# A helical minibinder against a Paenibacillus DUF5071 protein

The starting design is a 68-residue minibinder that lays two helices against a DUF5071 domain-containing protein from Paenibacillus. All structures and binding effects described here are computed rather than measured.

Target: MDAIDYIPQSKDDFNSIERLRQLRSEQIVPLIPQLLEWLQDQNWPIYNDIKSILIPQQLFLVKPLKQILHSNDSSWKYFILSDFLPCVDDEVLRQLQVELQMLAYSPLSIEDKLEEVDVCALELLKTRFE

Starting design: QEVSEEEIRRLAEKMFERIEEALEVLEKGPPDPKQRERFFRLFFRVLEFVEENGLDEYAERLKRLLRR

At one end of the interface, binder V3, L11 and F49 gather around target I110, with F49 also reaching L114. In the middle, binder K14 pairs with target E111, R18 with E115, and R41 and R45 with E116. Binder R18 also contacts target S75 and F79, while R38 and R41 meet Y78. At the far end, binder E21 lies near target D41, and V25 rests on N43.

## 1. M15F

With M15F, predicted binding is unchanged. The methionine in the binder's first helix only grazes target E111, L114 and E115. Phenylalanine packs against all three, but the fuller contact brings no evident gain, so the starting design remains the running best.

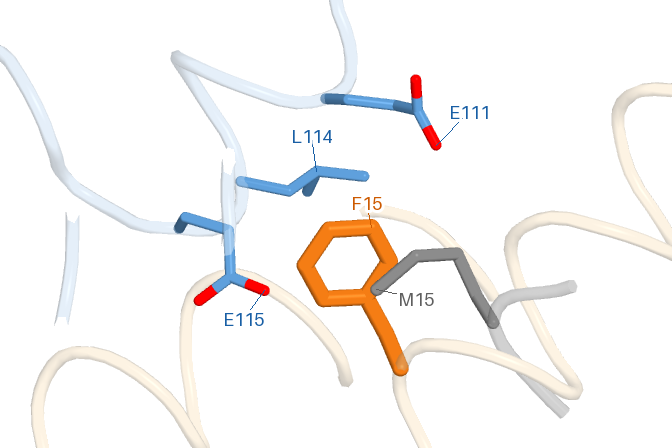
M15F beside target E111, L114 and E115, with the old side chain in gray, the new one in orange and target residues in blue. These views use one predicted model apiece and draw its polar contacts as dashes; the text counts only contacts that most of the models share.

## 2. P31A

P31A leaves predicted affinity about the same. Neither proline nor alanine at this loop position makes lasting contact with the target, and the mutant is set aside.

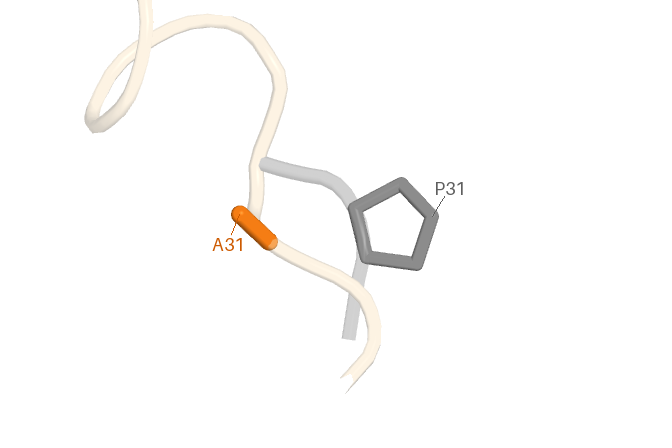
P31A, with no target residue near enough to draw.

## 3. K34A

Predicted binding is unchanged by K34A, which is not kept. This second-helix lysine has no consistent partner on the target, nor does the alanine.

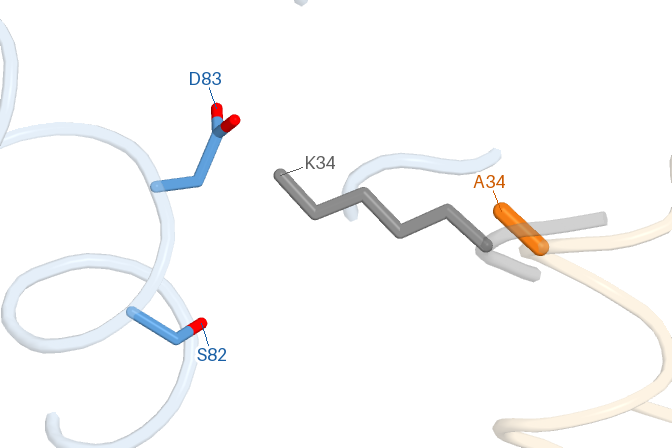
K34A with target S82 and D83.

## 4. R18M+V46R+F49W

R18M+V46R+F49W is predicted to bind much more weakly, and no reliable pose emerges. The mutant removes the arginine that pairs with target E115, puts a charge where valine brushed L114, and enlarges the ring on I110 and L114. Any of these could contribute.

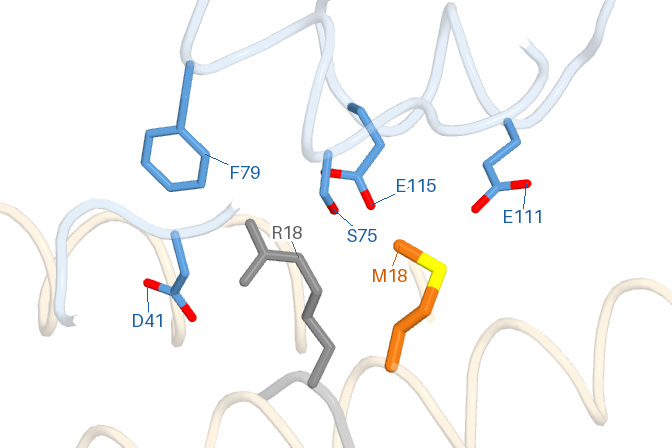
R18M with target D41, S75, F79, E111 and E115.

## 5. R18M

R18M alone is predicted to weaken binding, though less severely, and the pose is again uncertain. Methionine could offer a greasy surface to target F79, but cannot reproduce arginine's salt bridge to E115 or its hydrogen bond to S75. The charged tip probably matters.

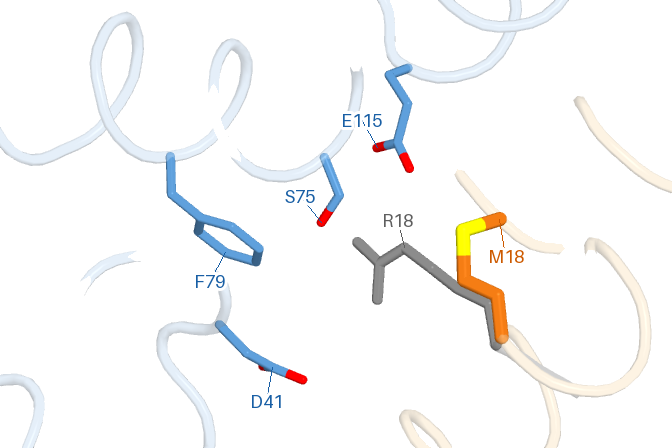
R18M laid onto the earlier design's pose, with target D41, S75, F79 and E115.

## 6. E27Q+Q35S+R45P

For E27Q+Q35S+R45P, predicted affinity is far lower, with no dependable placement. Binder E27 has no regular contact and Q35 only skims target Q42 and N43, whereas R45 lies on L114 and pairs with E116. Proline removes that charge and tends to break helices, making it the likeliest cause, though it is not tested alone.

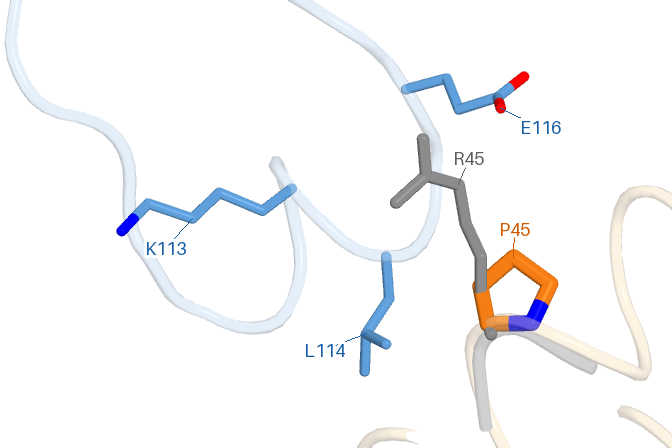
R45P laid onto the earlier design's pose, with target K113, L114 and E116.

## 7. L42D

L42D sharply reduces predicted binding and leaves the pose unresolved. The binder's leucine makes only glancing contact with target L114 and E115. Aspartate would put a negative charge beside a hydrophobic residue and an acidic one, and may also unsettle the binder's second helix.

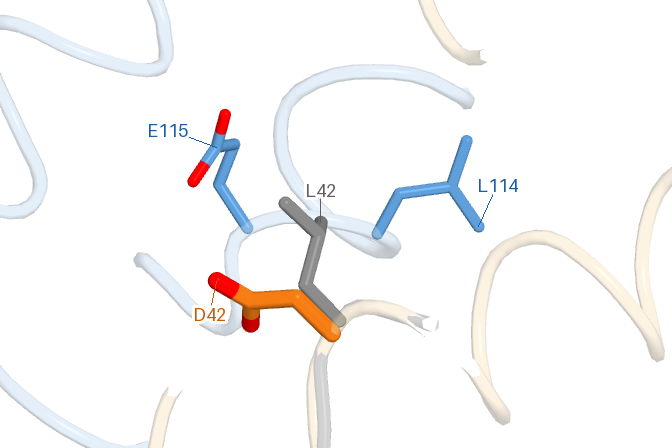
L42D laid onto the earlier design's pose, with target L114 and E115.

## 8. V3Y+L11I+P31A

V3Y+L11I+P31A is predicted to bind more tightly and becomes the running best. Tyrosine packs on target I110 as valine did, isoleucine keeps leucine's contacts with I110 and E111, and position 31 stays clear. Binder R45 loses its packing on target L114. These contacts do not explain the gain. Since P31A alone was neutral, a better fit around I110 is plausible, but neither neighboring replacement is isolated.

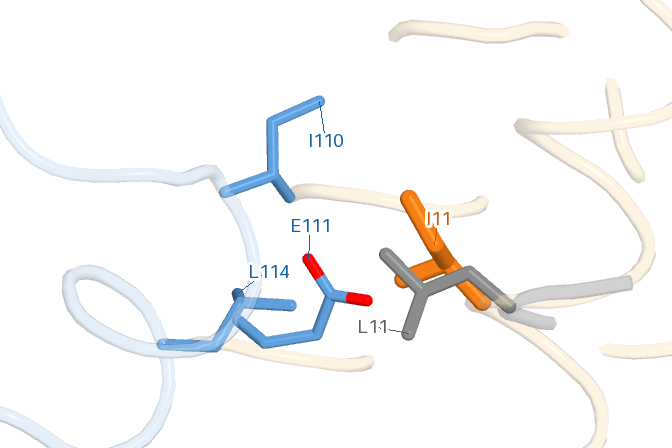
L11I with target I110, E111 and L114.

## 9. V25L

Predicted binding is improved by V25L, which is carried forward. Leucine rests on target N43 as valine did, and binder Q35 now packs on target Q42 and N43. The longer side chain, also better suited to a helix, may help this end settle against the target loop.

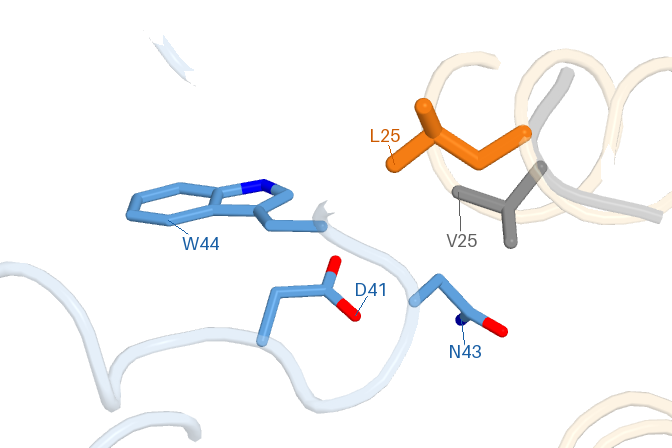
V25L with target D41, N43 and W44, the old binder laid onto the new pose.

## 10. E21S

With E21S, predicted affinity is higher, and this mutant takes over as the running best. The glutamate forms a salt bridge with target K11 but sits close to the like charge of D41. Serine instead hydrogen-bonds to D41 and N43, probably relieving repulsion while adding a short-range fit.

The pose shifts too. Binder L25 reaches target Q42 as Q35 leaves it, and binder R18 trades polar contacts with target D73 and S75 for packing on F79.

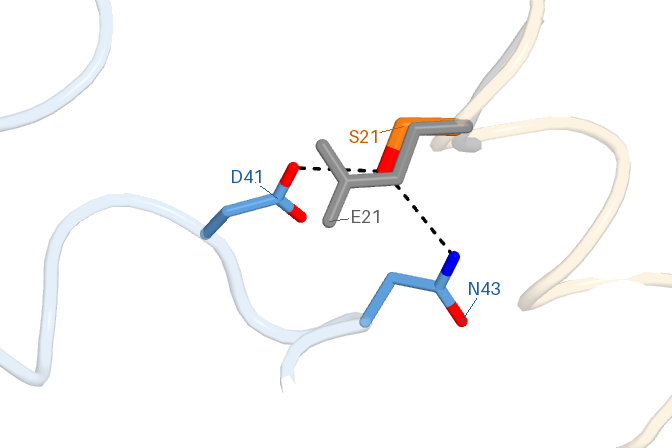
E21S with target D41 and N43, the old binder laid onto the new pose.

## 11. E5R

E5R makes no appreciable difference to predicted binding and is dropped. The charge reversal falls early in the first helix, where neither side chain engages the target.

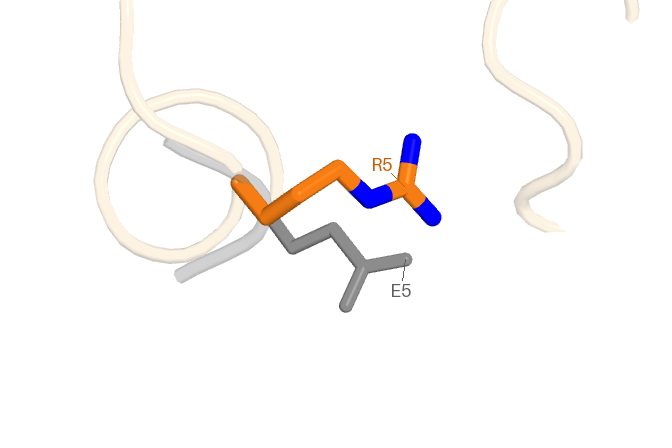
E5R, with no target residue within drawing range.

## 12. R18Y

R18Y is predicted to weaken binding greatly. Arginine packs on target Y78, F79 and E115 and pairs with E115, while tyrosine packs only on S75. Binder R38 takes up the salt bridge and aromatic contacts, but S21 loses both hydrogen bonds and L25 leaves target Q42. The rigid, neutral ring seems to disturb the neighboring loop contacts as well as its own.

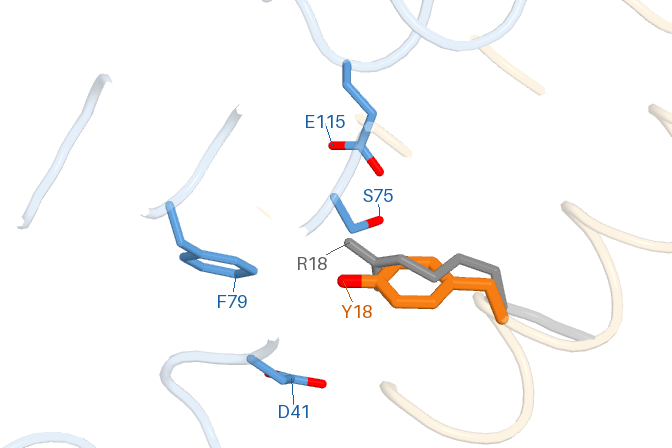
R18Y with target D41, S75, F79 and E115, the old binder laid onto the new pose.

## 13. R10F+L25K+R41M

Predicted affinity holds level with R10F+L25K+R41M, so the running best stands. Position 10 loses a faint contact with target E111, and position 41 its salt bridge with E116. Lysine packs on target Q42 and N43 as leucine did, presumably through its hydrocarbon stem. The R41 bridge looks dispensable, although opposing effects could be cancelling.

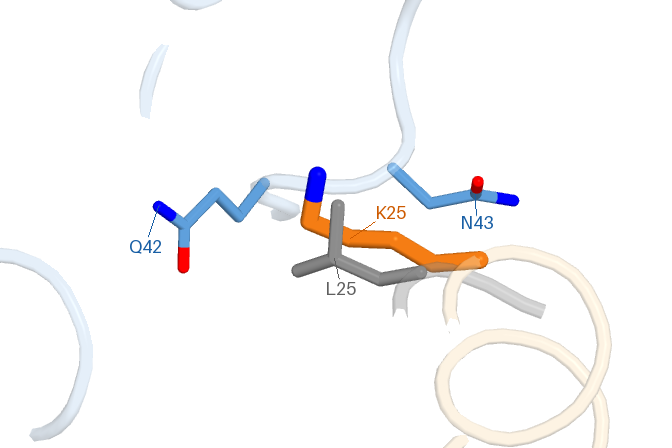
L25K with target Q42 and N43.

## 14. S21Q

Predicted binding is greatly reduced by S21Q. Glutamine only grazes target D41 and N43, where serine hydrogen-bonds to both. New contacts from binder R18 to target S75, and from binder R38 to target Y78 and E115, do not compensate. Glutamine is neutral, so removing glutamate's charge is apparently not enough, and serine's short reach probably matters.

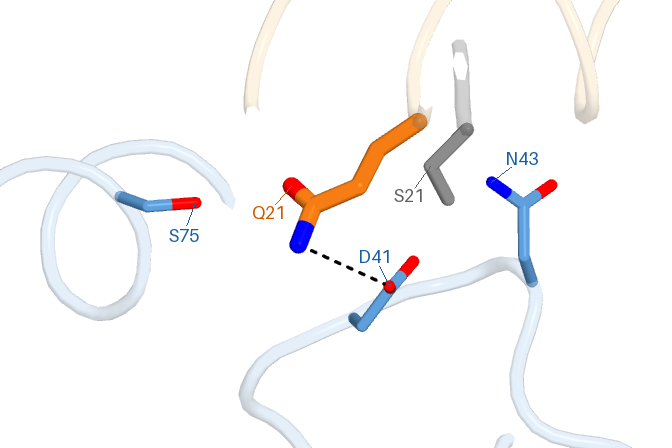
S21Q with target D41, N43 and S75.

## 15. F49W

The F49W mutant is predicted to bind about as tightly as the running best and is not retained. Tryptophan covers target I110 and L114 just as phenylalanine does, suggesting room for a larger ring but no reward for it.

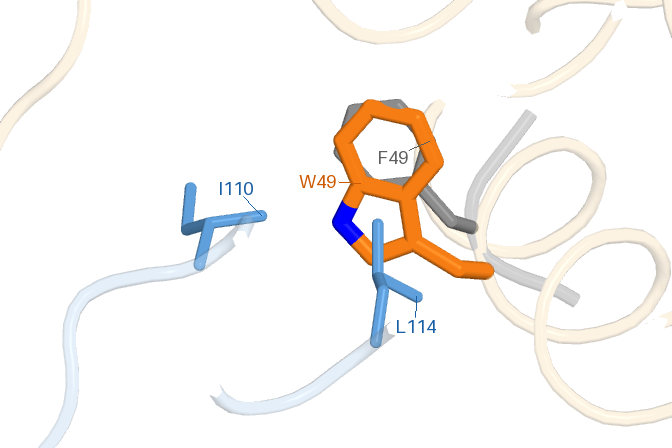
F49W with target I110 and L114.

## 16. M15F

On the current background, M15F is predicted to strengthen binding and joins the running best. Methionine packs only on target L114, while phenylalanine spans E111, L114 and E115. The ring had the same partners in the first mutant without benefit, so contacts alone do not explain the difference. The intervening replacements and shifted pose may seat it better.

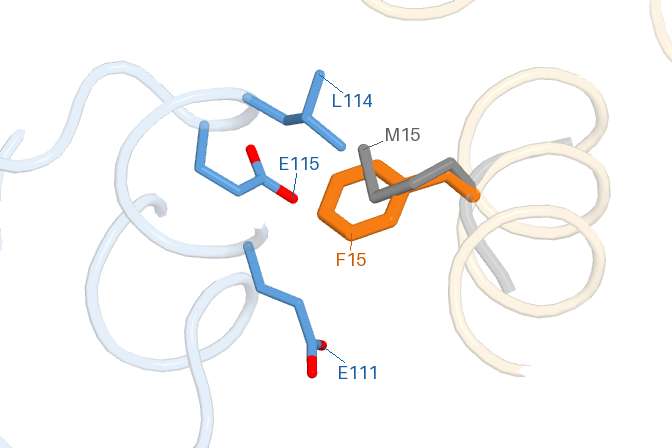
M15F with target E111, L114 and E115.

## 17. R18Y

With F15 present, R18Y gives far lower predicted affinity and is discarded. Arginine's packing on target F79 and salt bridge to E115 give way to slight contacts with D41, S75 and F79. Binder S21 and E24 lose their hydrogen bonds to the target loop. Binder R38 moves onto target Y78 and F79, and Q35 onto N43, evidently without making up the loss.

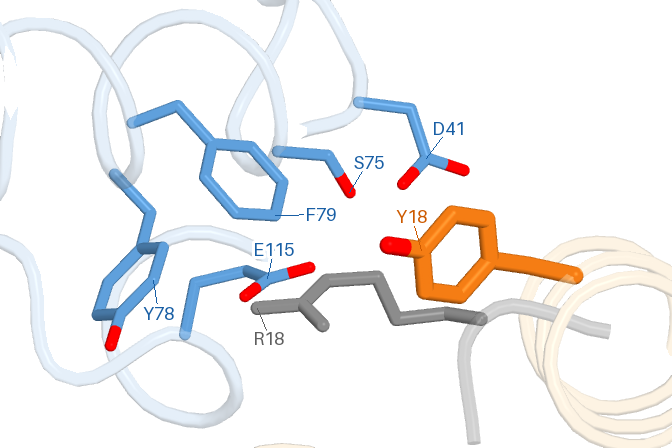
R18Y with target D41, S75, Y78, F79 and E115.

## The final design

The best design overall is mutant 16, carrying V3Y+L11I+M15F+E21S+V25L+P31A. It has a confidently modelled interface and is predicted to bind much more tightly than the starting design.

Final design: QEYSEEEIRRIAEKFFERIESALELLEKGPADPKQRERFFRLFFRVLEFVEENGLDEYAERLKRLLRR

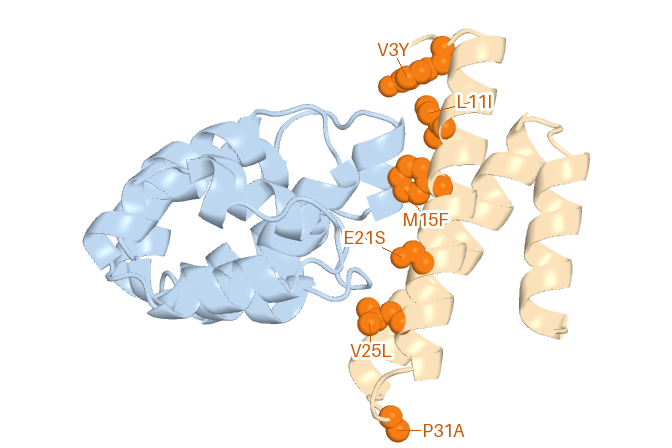
The final complex, with the target in pale blue, the binder in pale orange and side chains that differ from the start as orange spheres.

## What this target wants

The predictions favor hydrophobic cover over target I110 and L114, supplied by binder Y3, I11, F15 and F49. Y3 also hydrogen-bonds to the I110 backbone. Either phenylalanine or tryptophan serves at 49, while phenylalanine at 15 helps only in the later background.

The surrounding acidic residues are met by positive side chains: binder R10 and K14 at target E111, R18 at E115, and R41 and R45 at E116. The evidence is strongest for R18, which combines its salt bridge with packing on target F79.

At the target's D41–N43 loop, the predictions favor a small hydrogen-bonding serine at binder position 21 and leucine over valine at 25. Binder E24 and K28 add hydrogen bonds to target N43.

They disfavor methionine or tyrosine at binder position 18, glutamate or glutamine at 21, aspartate at 42, and probably proline at 45. Single replacements at 5, 31 and 34, which make no steady contact, offer little.